Designing a minibinder against a bacterial flavin reductase

Flavin reductase, the target: MTRTNRTLVIYAHPYTGSFNHAVLEATTTALDKANRPYDVIDLYADGFDPRYTVEELALFSDGGTLDPLVTRYQELIKGAARLIVITPIWWNDLPGMLKGFFDKVMKQKWAYDPTPSGVKGRLTHIEQMLVLTTSTSPTWYMRYLAGNAMGSVFLGATAKQLGIQRRRWINFGQVGKDGEAGDRRRADHLQKVGHLVAA

Starting binder: DELLDLDYDEETEKLDKFITKAFKAARKVVKKGKKNGDDEIIEKAKKAFKKILKKSVKDKVDEEEIDQGAKYWEKELEQL

Structure prediction before any mutation:
């Protein structure tokens, strides 16, 4: 696989007025300013269907798909050296849309091979996965009291099993906090996002 | 709120599990102390947890972030 500097942004929010959209704008603005090539997958705008049908499921073990969006997403992932995931955390975990993206895109023989002891990931060309999330809960609550689904499962198991080496999670907690303090926190976070993305 | 902004590797995972275990232990002691009306043991548990947190993340985050995290966790413990 040819090494590239392309970044693939995977965005999972239905509402353009959300802070998640502001994070997307800060991300693409920073990539543009740094003259870094990128693509954006906007799952809701694409009308992606997160559900398996029986027919799609029958293709899982052979790496196949009947869904042209899955084909396109797989092509974009193969051409990327870096993933940036932008998503809210709903119920301490990925929203169903993004979970379904991983369910359907990460097919056997495409994303990993089974082994007697587990899996061997194929996405070793992805040098970094940066996961930018928002939540109403504080980060420490989700991380230490609510099971750490983002850290232990999504980054520590799923992404690791896919072969993705560097995995980083940045959450913006208490996203709905109003007033000047809330506004300042949001602005500071967008600056941080710009720096992380351009690095 | 950004207590551990680090690459999620084996060391970070171990640290997360250790902090989780320490917090659960502190919650257990605070809950028992509240049941028995023992304010002294409640305060000891809060202080012990804060000390463990500071020691565990000292080289990874600055002191202000540690104090902010500890305040959130002390507040959570008070709601038991």

Every structure and every effect on binding described here is predicted by computation, and none has been measured.

1. What happens when the starting binder takes D1E, Y8S, F23I and Y72I? Result: The mutant is expected to reduce affinity. No reliable binding arrangement emerges. In the starting design, binder Tyr8 lies against target Gly151, Leu155 and Gly156, Phe23 against target Leu145, and Tyr72 against target Trp140. Replacing three rings with smaller side chains probably sacrifices useful packing, although the individual edits cannot be judged.

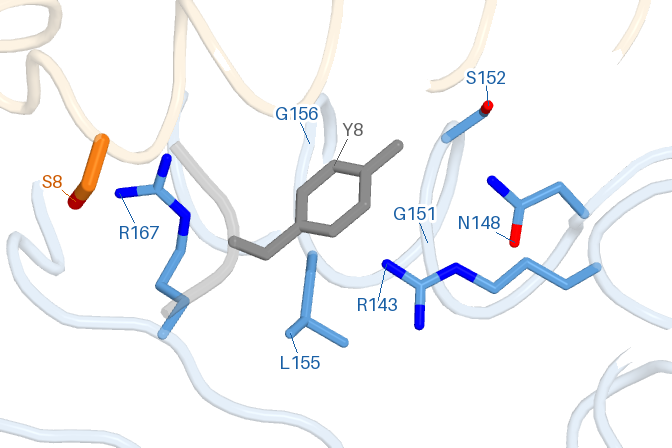
Y8S overlaid on the earlier pose near target Gly151, Leu155 and Arg167, with the old side chain gray, the new one orange and target residues blue. Only one of the repeated predictions is pictured each time, with dashes for its possible hydrogen bonds; the discussion ignores those that don't recur across predictions.

2. How does the starting design respond to L3S and F23Q? Result: Reduced affinity is expected, and the model cannot place the binder with confidence. Binder Leu3 only grazes target Tyr144 in the starting design, while Phe23 rests on target Leu145. A polar glutamine is plausibly a poorer partner for that leucine.

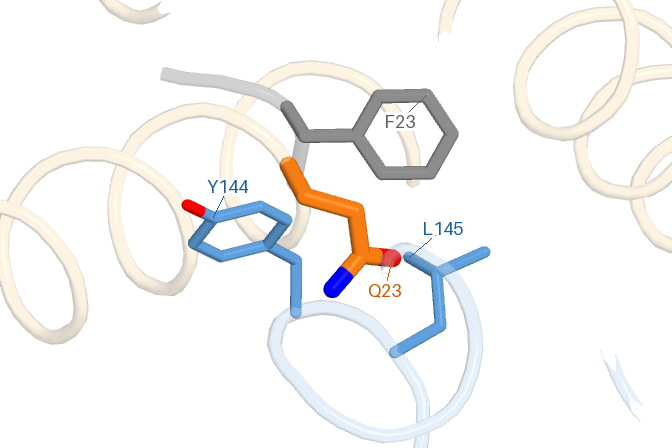
F23Q beside target Tyr144 and Leu145.

3. What do I66Y, Q68F and W73M do to the binder's third helix? Result: They are expected to enhance affinity greatly. Binder positions 66 and 68 previously had no lasting target contact; now Tyr66 meets target Trp140, and Phe68 meets target Pro138 and Gln174. Binder Met73 keeps the tryptophan's contacts with target Trp140 and Tyr144 and adds Leu145. Broader nonpolar packing seems to outweigh some lost hydrogen bonds. All three edits carry forward into the best design so far.

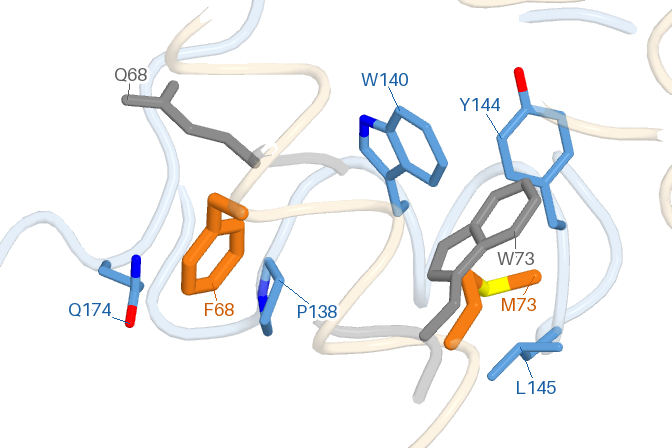
W73M and Q68F with target Pro138, Trp140, Tyr144, Leu145 and Gln174.

4. How does that design fare with L3M, I19Q, E65R and F68A? Result: A large reduction in affinity is expected, with no dependable model of the complex. Alanine lacks the ring that binder Phe68 sets against target Pro138, and glutamine puts a polar group where binder Ile19 meets target Tyr144. Either could matter, as could the charge reversal near target Trp140.

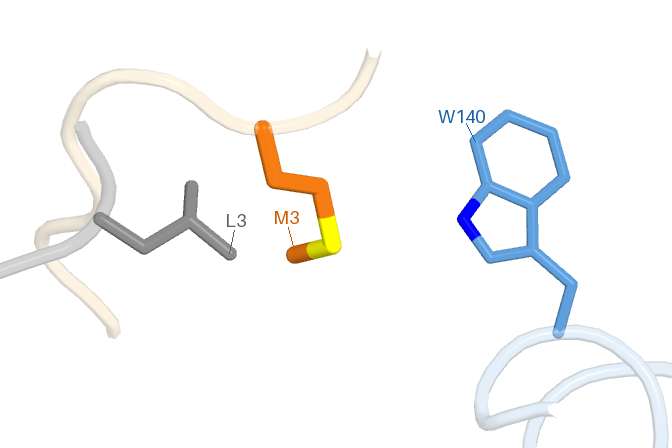
L3M overlaid on the earlier pose, with target Trp140.

5. What about L4E and D7E, around the binder's short strand? Result: This pair is expected to enhance affinity. Binder Glu7 forms a salt bridge with target Arg168, where the shorter aspartate paired with Arg166. Glu4 only brushes the same Arg168, but binder Leu3 and Leu6 now pack against it. Acidic side chains suit this arginine-rich strand, though the new packing may contribute too. Both edits join the best design so far.

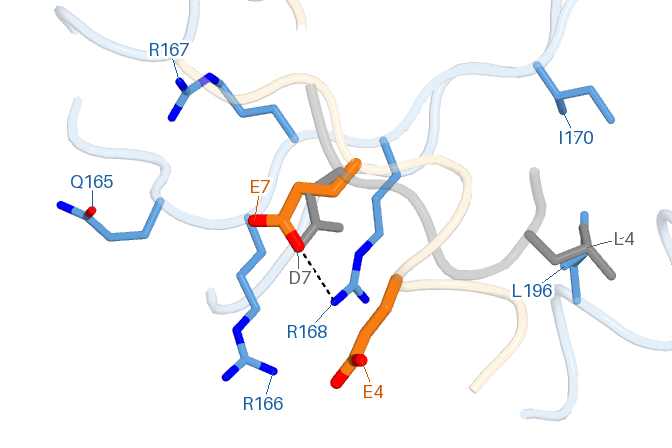
D7E and L4E near target Arg166, Arg168 and Ile170.

6. Where do E13M and Y72M take the design? Result: Affinity is expected to fall sharply, and the binder's placement becomes uncertain. In the best design so far, binder Glu13 lightly touches target Ser152 and Gly156, and Tyr72 sits against target Pro138 and Tyr141. These contacts do not reveal which edit is responsible.

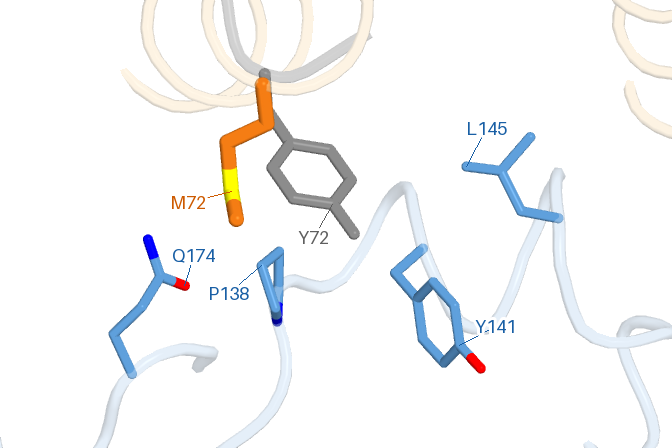
Y72M overlaid on the earlier pose near target Pro138 and Tyr141.

7. What follows from the two tyrosine edits L3Y and E7Y? Result: The mutant is expected to reduce affinity substantially. Binder Leu3 had nestled among target Leu130, Arg168, Leu196 and Ala199, whereas Tyr3 finds no stable partner. Binder Tyr7 hydrogen-bonds to target Arg166 but gives up the salt bridge to Arg168. Losing both a nonpolar anchor and a charge pair probably explains the drop.

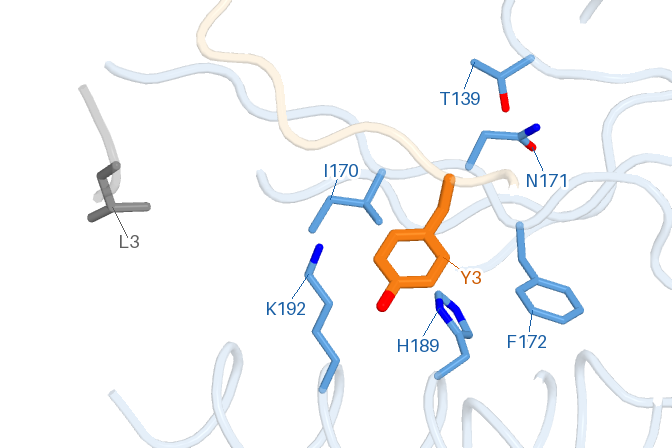
L3Y, with the old binder overlaid on the new pose, near target Ile170, Phe172 and His189.

8. How do D1N, E4N, F23Y and Y72M behave together? Result: Enhanced affinity is expected. The binder shifts, and its Asn4 hydrogen-bonds to target Thr139 and pairs backbone to backbone with target Asn171. Binder Asp5 gains a salt bridge to target Arg168, while Leu3 leaves its old site and bonds through its backbone to target Arg143. Binder Tyr23 retains target Leu145, Met72 retains target Tyr141, and Asn1 stays free.

Closer pairing with the target's strand may explain the gain. Y72M also appeared in mutant 6, so its effect cannot be read apart from its companions. All four edits enter the best design so far.

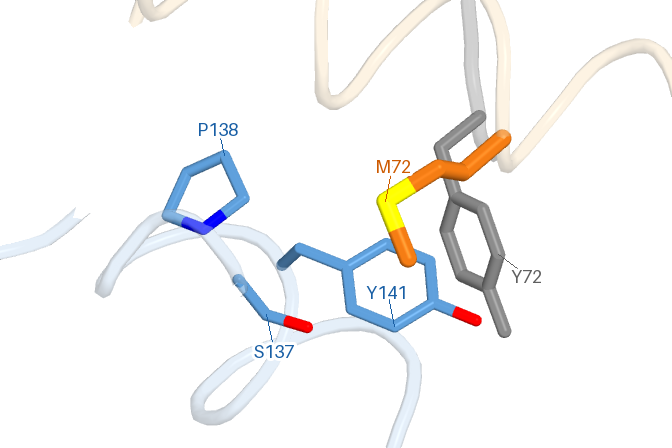
Y72M, with the old binder overlaid on the new pose, beside target Pro138 and Tyr141.

9. What is the effect of L3Y, L6F, Y23N and E76Q? Result: These edits are expected to reduce affinity markedly. Binder Tyr3 and Phe6 add contacts with target Tyr144 and Arg143, respectively. However, binder Gln76 loses the glutamate's hydrogen bond to target Tyr141, and Asn23 offers target Leu145 a small polar side chain in place of a ring. The added contacts apparently do not compensate.

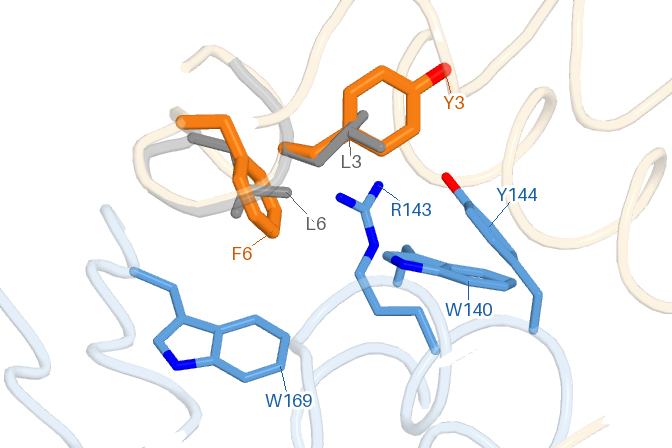
L6F and L3Y with target Arg143, Tyr144 and Trp169.

10. What comes of shortening two side chains with L6V and E64D? Result: A steep loss of affinity is expected. Binder Asp64 preserves the salt bridge to target Lys177, but Val6 abandons the leucine's packing and backbone pairing with target Trp169 and moves to Gly151 and Leu155. Binder Asn4 also loses its bonds to target Thr139 and Asn171. The strand appears to slip out of register, and new salt bridges do not rescue it.

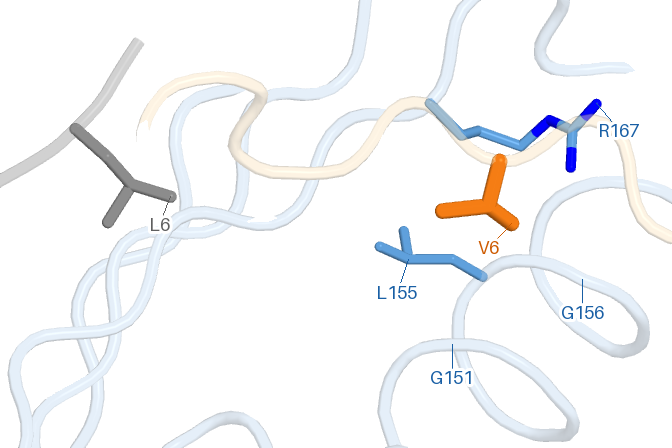
L6V, with the old binder overlaid on the new pose, near target Gly151, Leu155 and Arg167.

11. How do the helices respond to Y23F, L53F, M72Q and E76K? Result: The mutant is expected to reduce affinity considerably. Binder Phe23 and Phe53 keep their target partners, Leu145 and Trp140. Binder Gln72 leaves target Tyr141, and Lys76 touches that ring without the former hydrogen bond. Binder Phe49, Val57 and Tyr66 also lose contacts, suggesting that the helices fit the target less closely.

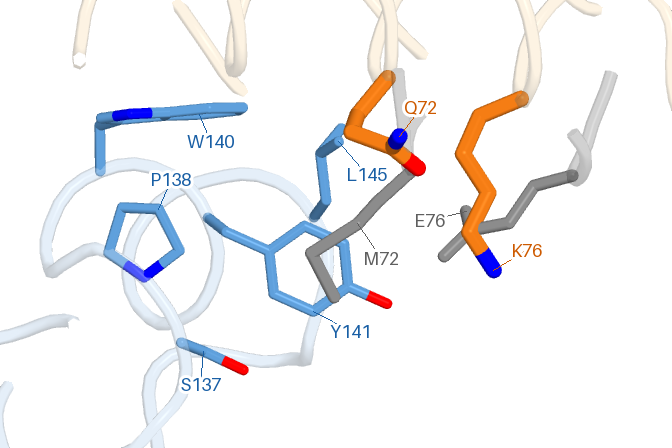
M72Q and E76K near target Trp140, Tyr141 and Leu145.

12. What happens with E7L, L15F, L53F and F68W? Result: Affinity is expected to drop a long way. Binder Leu7 still touches target Arg166 but cannot form the glutamate's salt bridge. Binder Trp68 reaches target Thr136 and Ser137 while losing Gln174, and Phe15 still only skims target Tyr144. As in mutant 11, which shares L53F, binder Phe49 and Tyr66 lose their packing, hinting that a ring at position 53 crowds its neighbors.

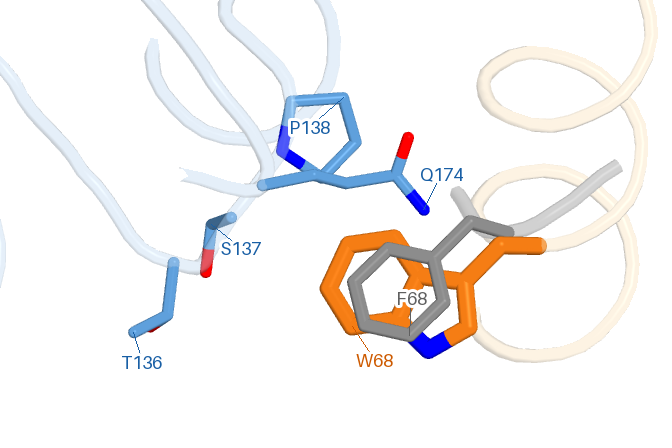
F68W with target Thr136, Ser137, Pro138 and Gln174.

13. What do N4D, L6I and I19S bring? Result: They are expected to reduce affinity strongly. Binder Asp4 and Ile6 preserve the backbone pairing with target Asn171 and Trp169, and Ser19 still touches target Tyr144, so the contacts alone do not explain the loss. One possibility is that serine covers the tyrosine ring less well than isoleucine does.

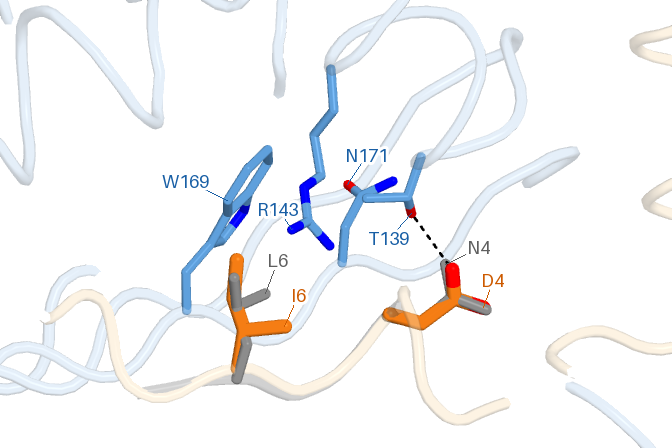
L6I and N4D with target Thr139, Arg143, Trp169 and Asn171.

14. How does the binder take L3T and Y8F? Result: Here a large reduction in affinity is expected. Binder Thr3 keeps the backbone bond to target Arg143. Binder Phe8 stays on target Gly151 and Leu155 and still pairs with the backbone of Arg167, but loses its Gly156 contact and a further hydrogen bond to that arginine. These modest differences do not fully account for the outcome.

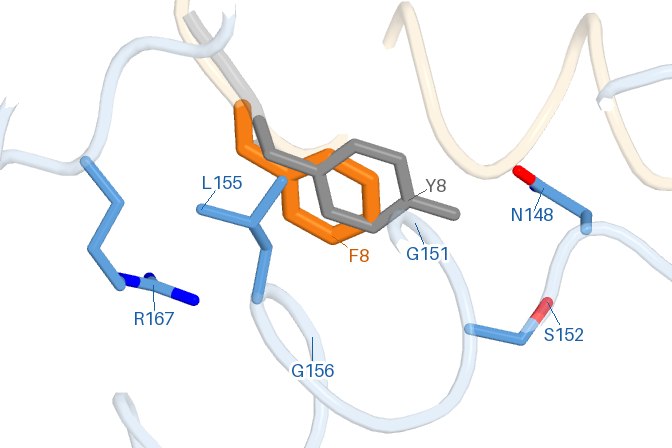
Y8F among target Gly151, Leu155, Gly156 and Arg167.

15. Where do L3F, D5Y, E64L and F68L lead? Result: The mutant is expected to reduce affinity severely. Binder Tyr5 hydrogen-bonds to target His189 but forfeits the aspartate's salt bridges to Arg168 and Lys192, and binder Leu64 forfeits the bridge to target Lys177. Binder Leu68 keeps its partners, while Phe3 moves to target Lys192. The binder shifts and loses backbone pairing with target Trp169 and Asn171, which probably compounds the loss of charge pairs.

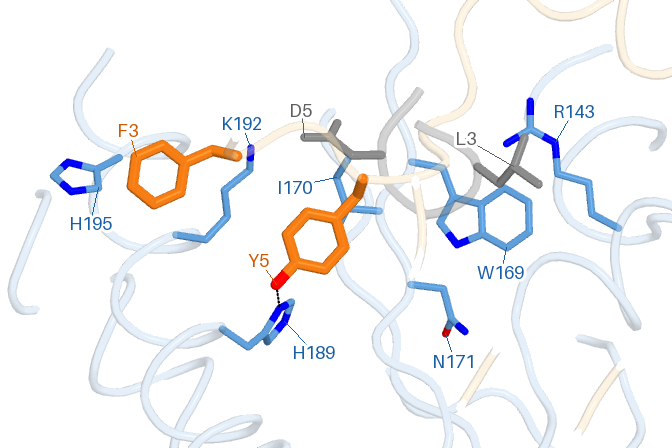
D5Y and L3F near target Ile170, His189 and Lys192.

16. What about the bulkier set L3Y, T20I, V57F and Y66W? Result: Reduced affinity is expected. Binder Tyr3 adds packing on target Thr139 and Trp140, Ile20 settles against target Tyr144, and Trp66 stays on target Trp140. Yet binder Phe57 loses that tryptophan, Asn4 loses its hydrogen bond to target Thr139, and Leu6 no longer packs against target Trp169. The extra bulk may displace useful contacts.

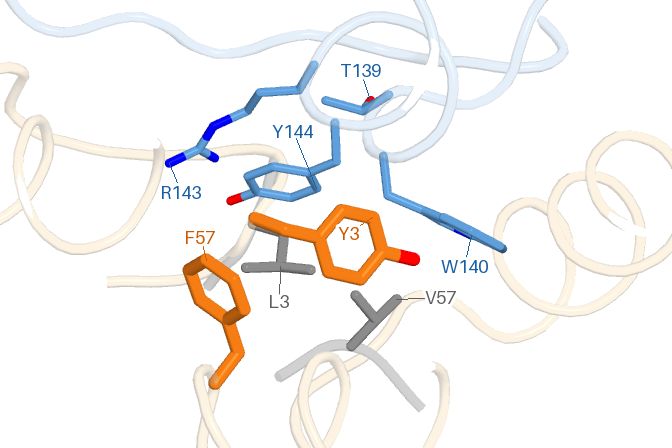
L3Y and V57F with target Thr139, Trp140, Arg143 and Tyr144.

17. What follows when L6V and E64D come with T20S and E76H? Result: The set is expected to reduce affinity greatly, and no trustworthy arrangement is found. The first two edits accompanied strand slippage in mutant 10, which may recur here. The set also replaces binder Glu76, the hydrogen-bond partner of target Tyr141.

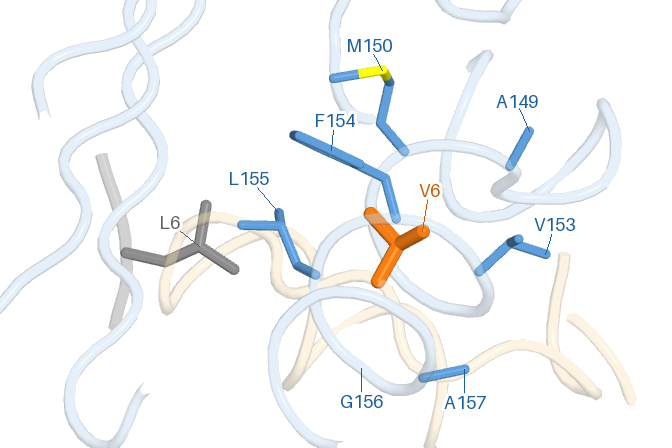
L6V overlaid on the earlier pose near target Met150, Phe154 and Leu155.

18. How do Y8L, Y23D and Y66F fare? Result: Affinity is expected to decline sharply. Binder Leu8 loses the same target Gly156 contact and Arg167 hydrogen bond as Phe8 did, while Phe66 remains on target Trp140. Binder Asp23 still touches target Leu145, but a charge beside that nonpolar side chain is probably costly.

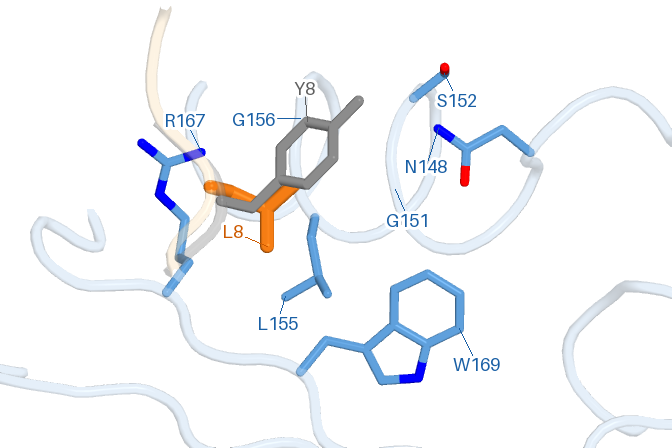
Y8L among target Gly151, Leu155, Gly156 and Arg167.

The best design overall is mutant 8, which has a confidently modelled interface and is expected to enhance affinity greatly over the start. It carries D1N, L4N, D7E, F23Y, I66Y, Q68F, Y72M and W73M.

Its sequence: NELNDLEYDEETEKLDKFITKAYKAARKVVKKGKKNGDDEIIEKAKKAFKKILKKSVKDKVDEEEYDFGAKMMEKELEQL

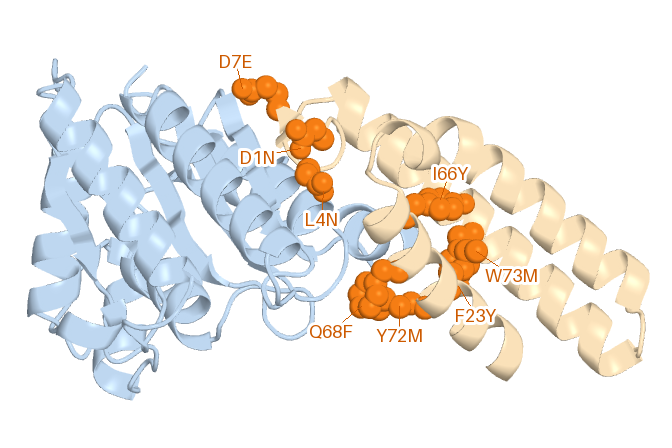
The final complex, with the target pale blue, the binder pale orange and side chains that differ from the start as orange spheres.

What does this target want from a binder? The predictions favor a short strand whose backbone pairs with target Arg167, Trp169 and Asn171, using binder Tyr8, Leu6 and Asn4, respectively. They favor acids facing the target's positive charges: binder Asp5 for Arg168 and Lys192, Glu7 for Arg166, Asp16 for Arg143, and Glu64 for Lys177.

They also favor nonpolar and aromatic cover for the target surface from Pro138 to Leu145. Binder Phe68 covers Pro138; binder Leu53, Val57 and Tyr66 cover Trp140; binder Ile19 meets Tyr144; and binder Tyr23, Phe49 and Met73 meet Leu145. Target Tyr141 takes packing from binder Met72 and a hydrogen bond from binder Glu76.

The predictions argue against shifting the strand's register, removing its acids, replacing binder Tyr8, putting small or polar side chains at binder positions 19 and 23, and adding bulk at 53 or 57. Since every mutant combines edits, these preferences are inferences from recurring patterns.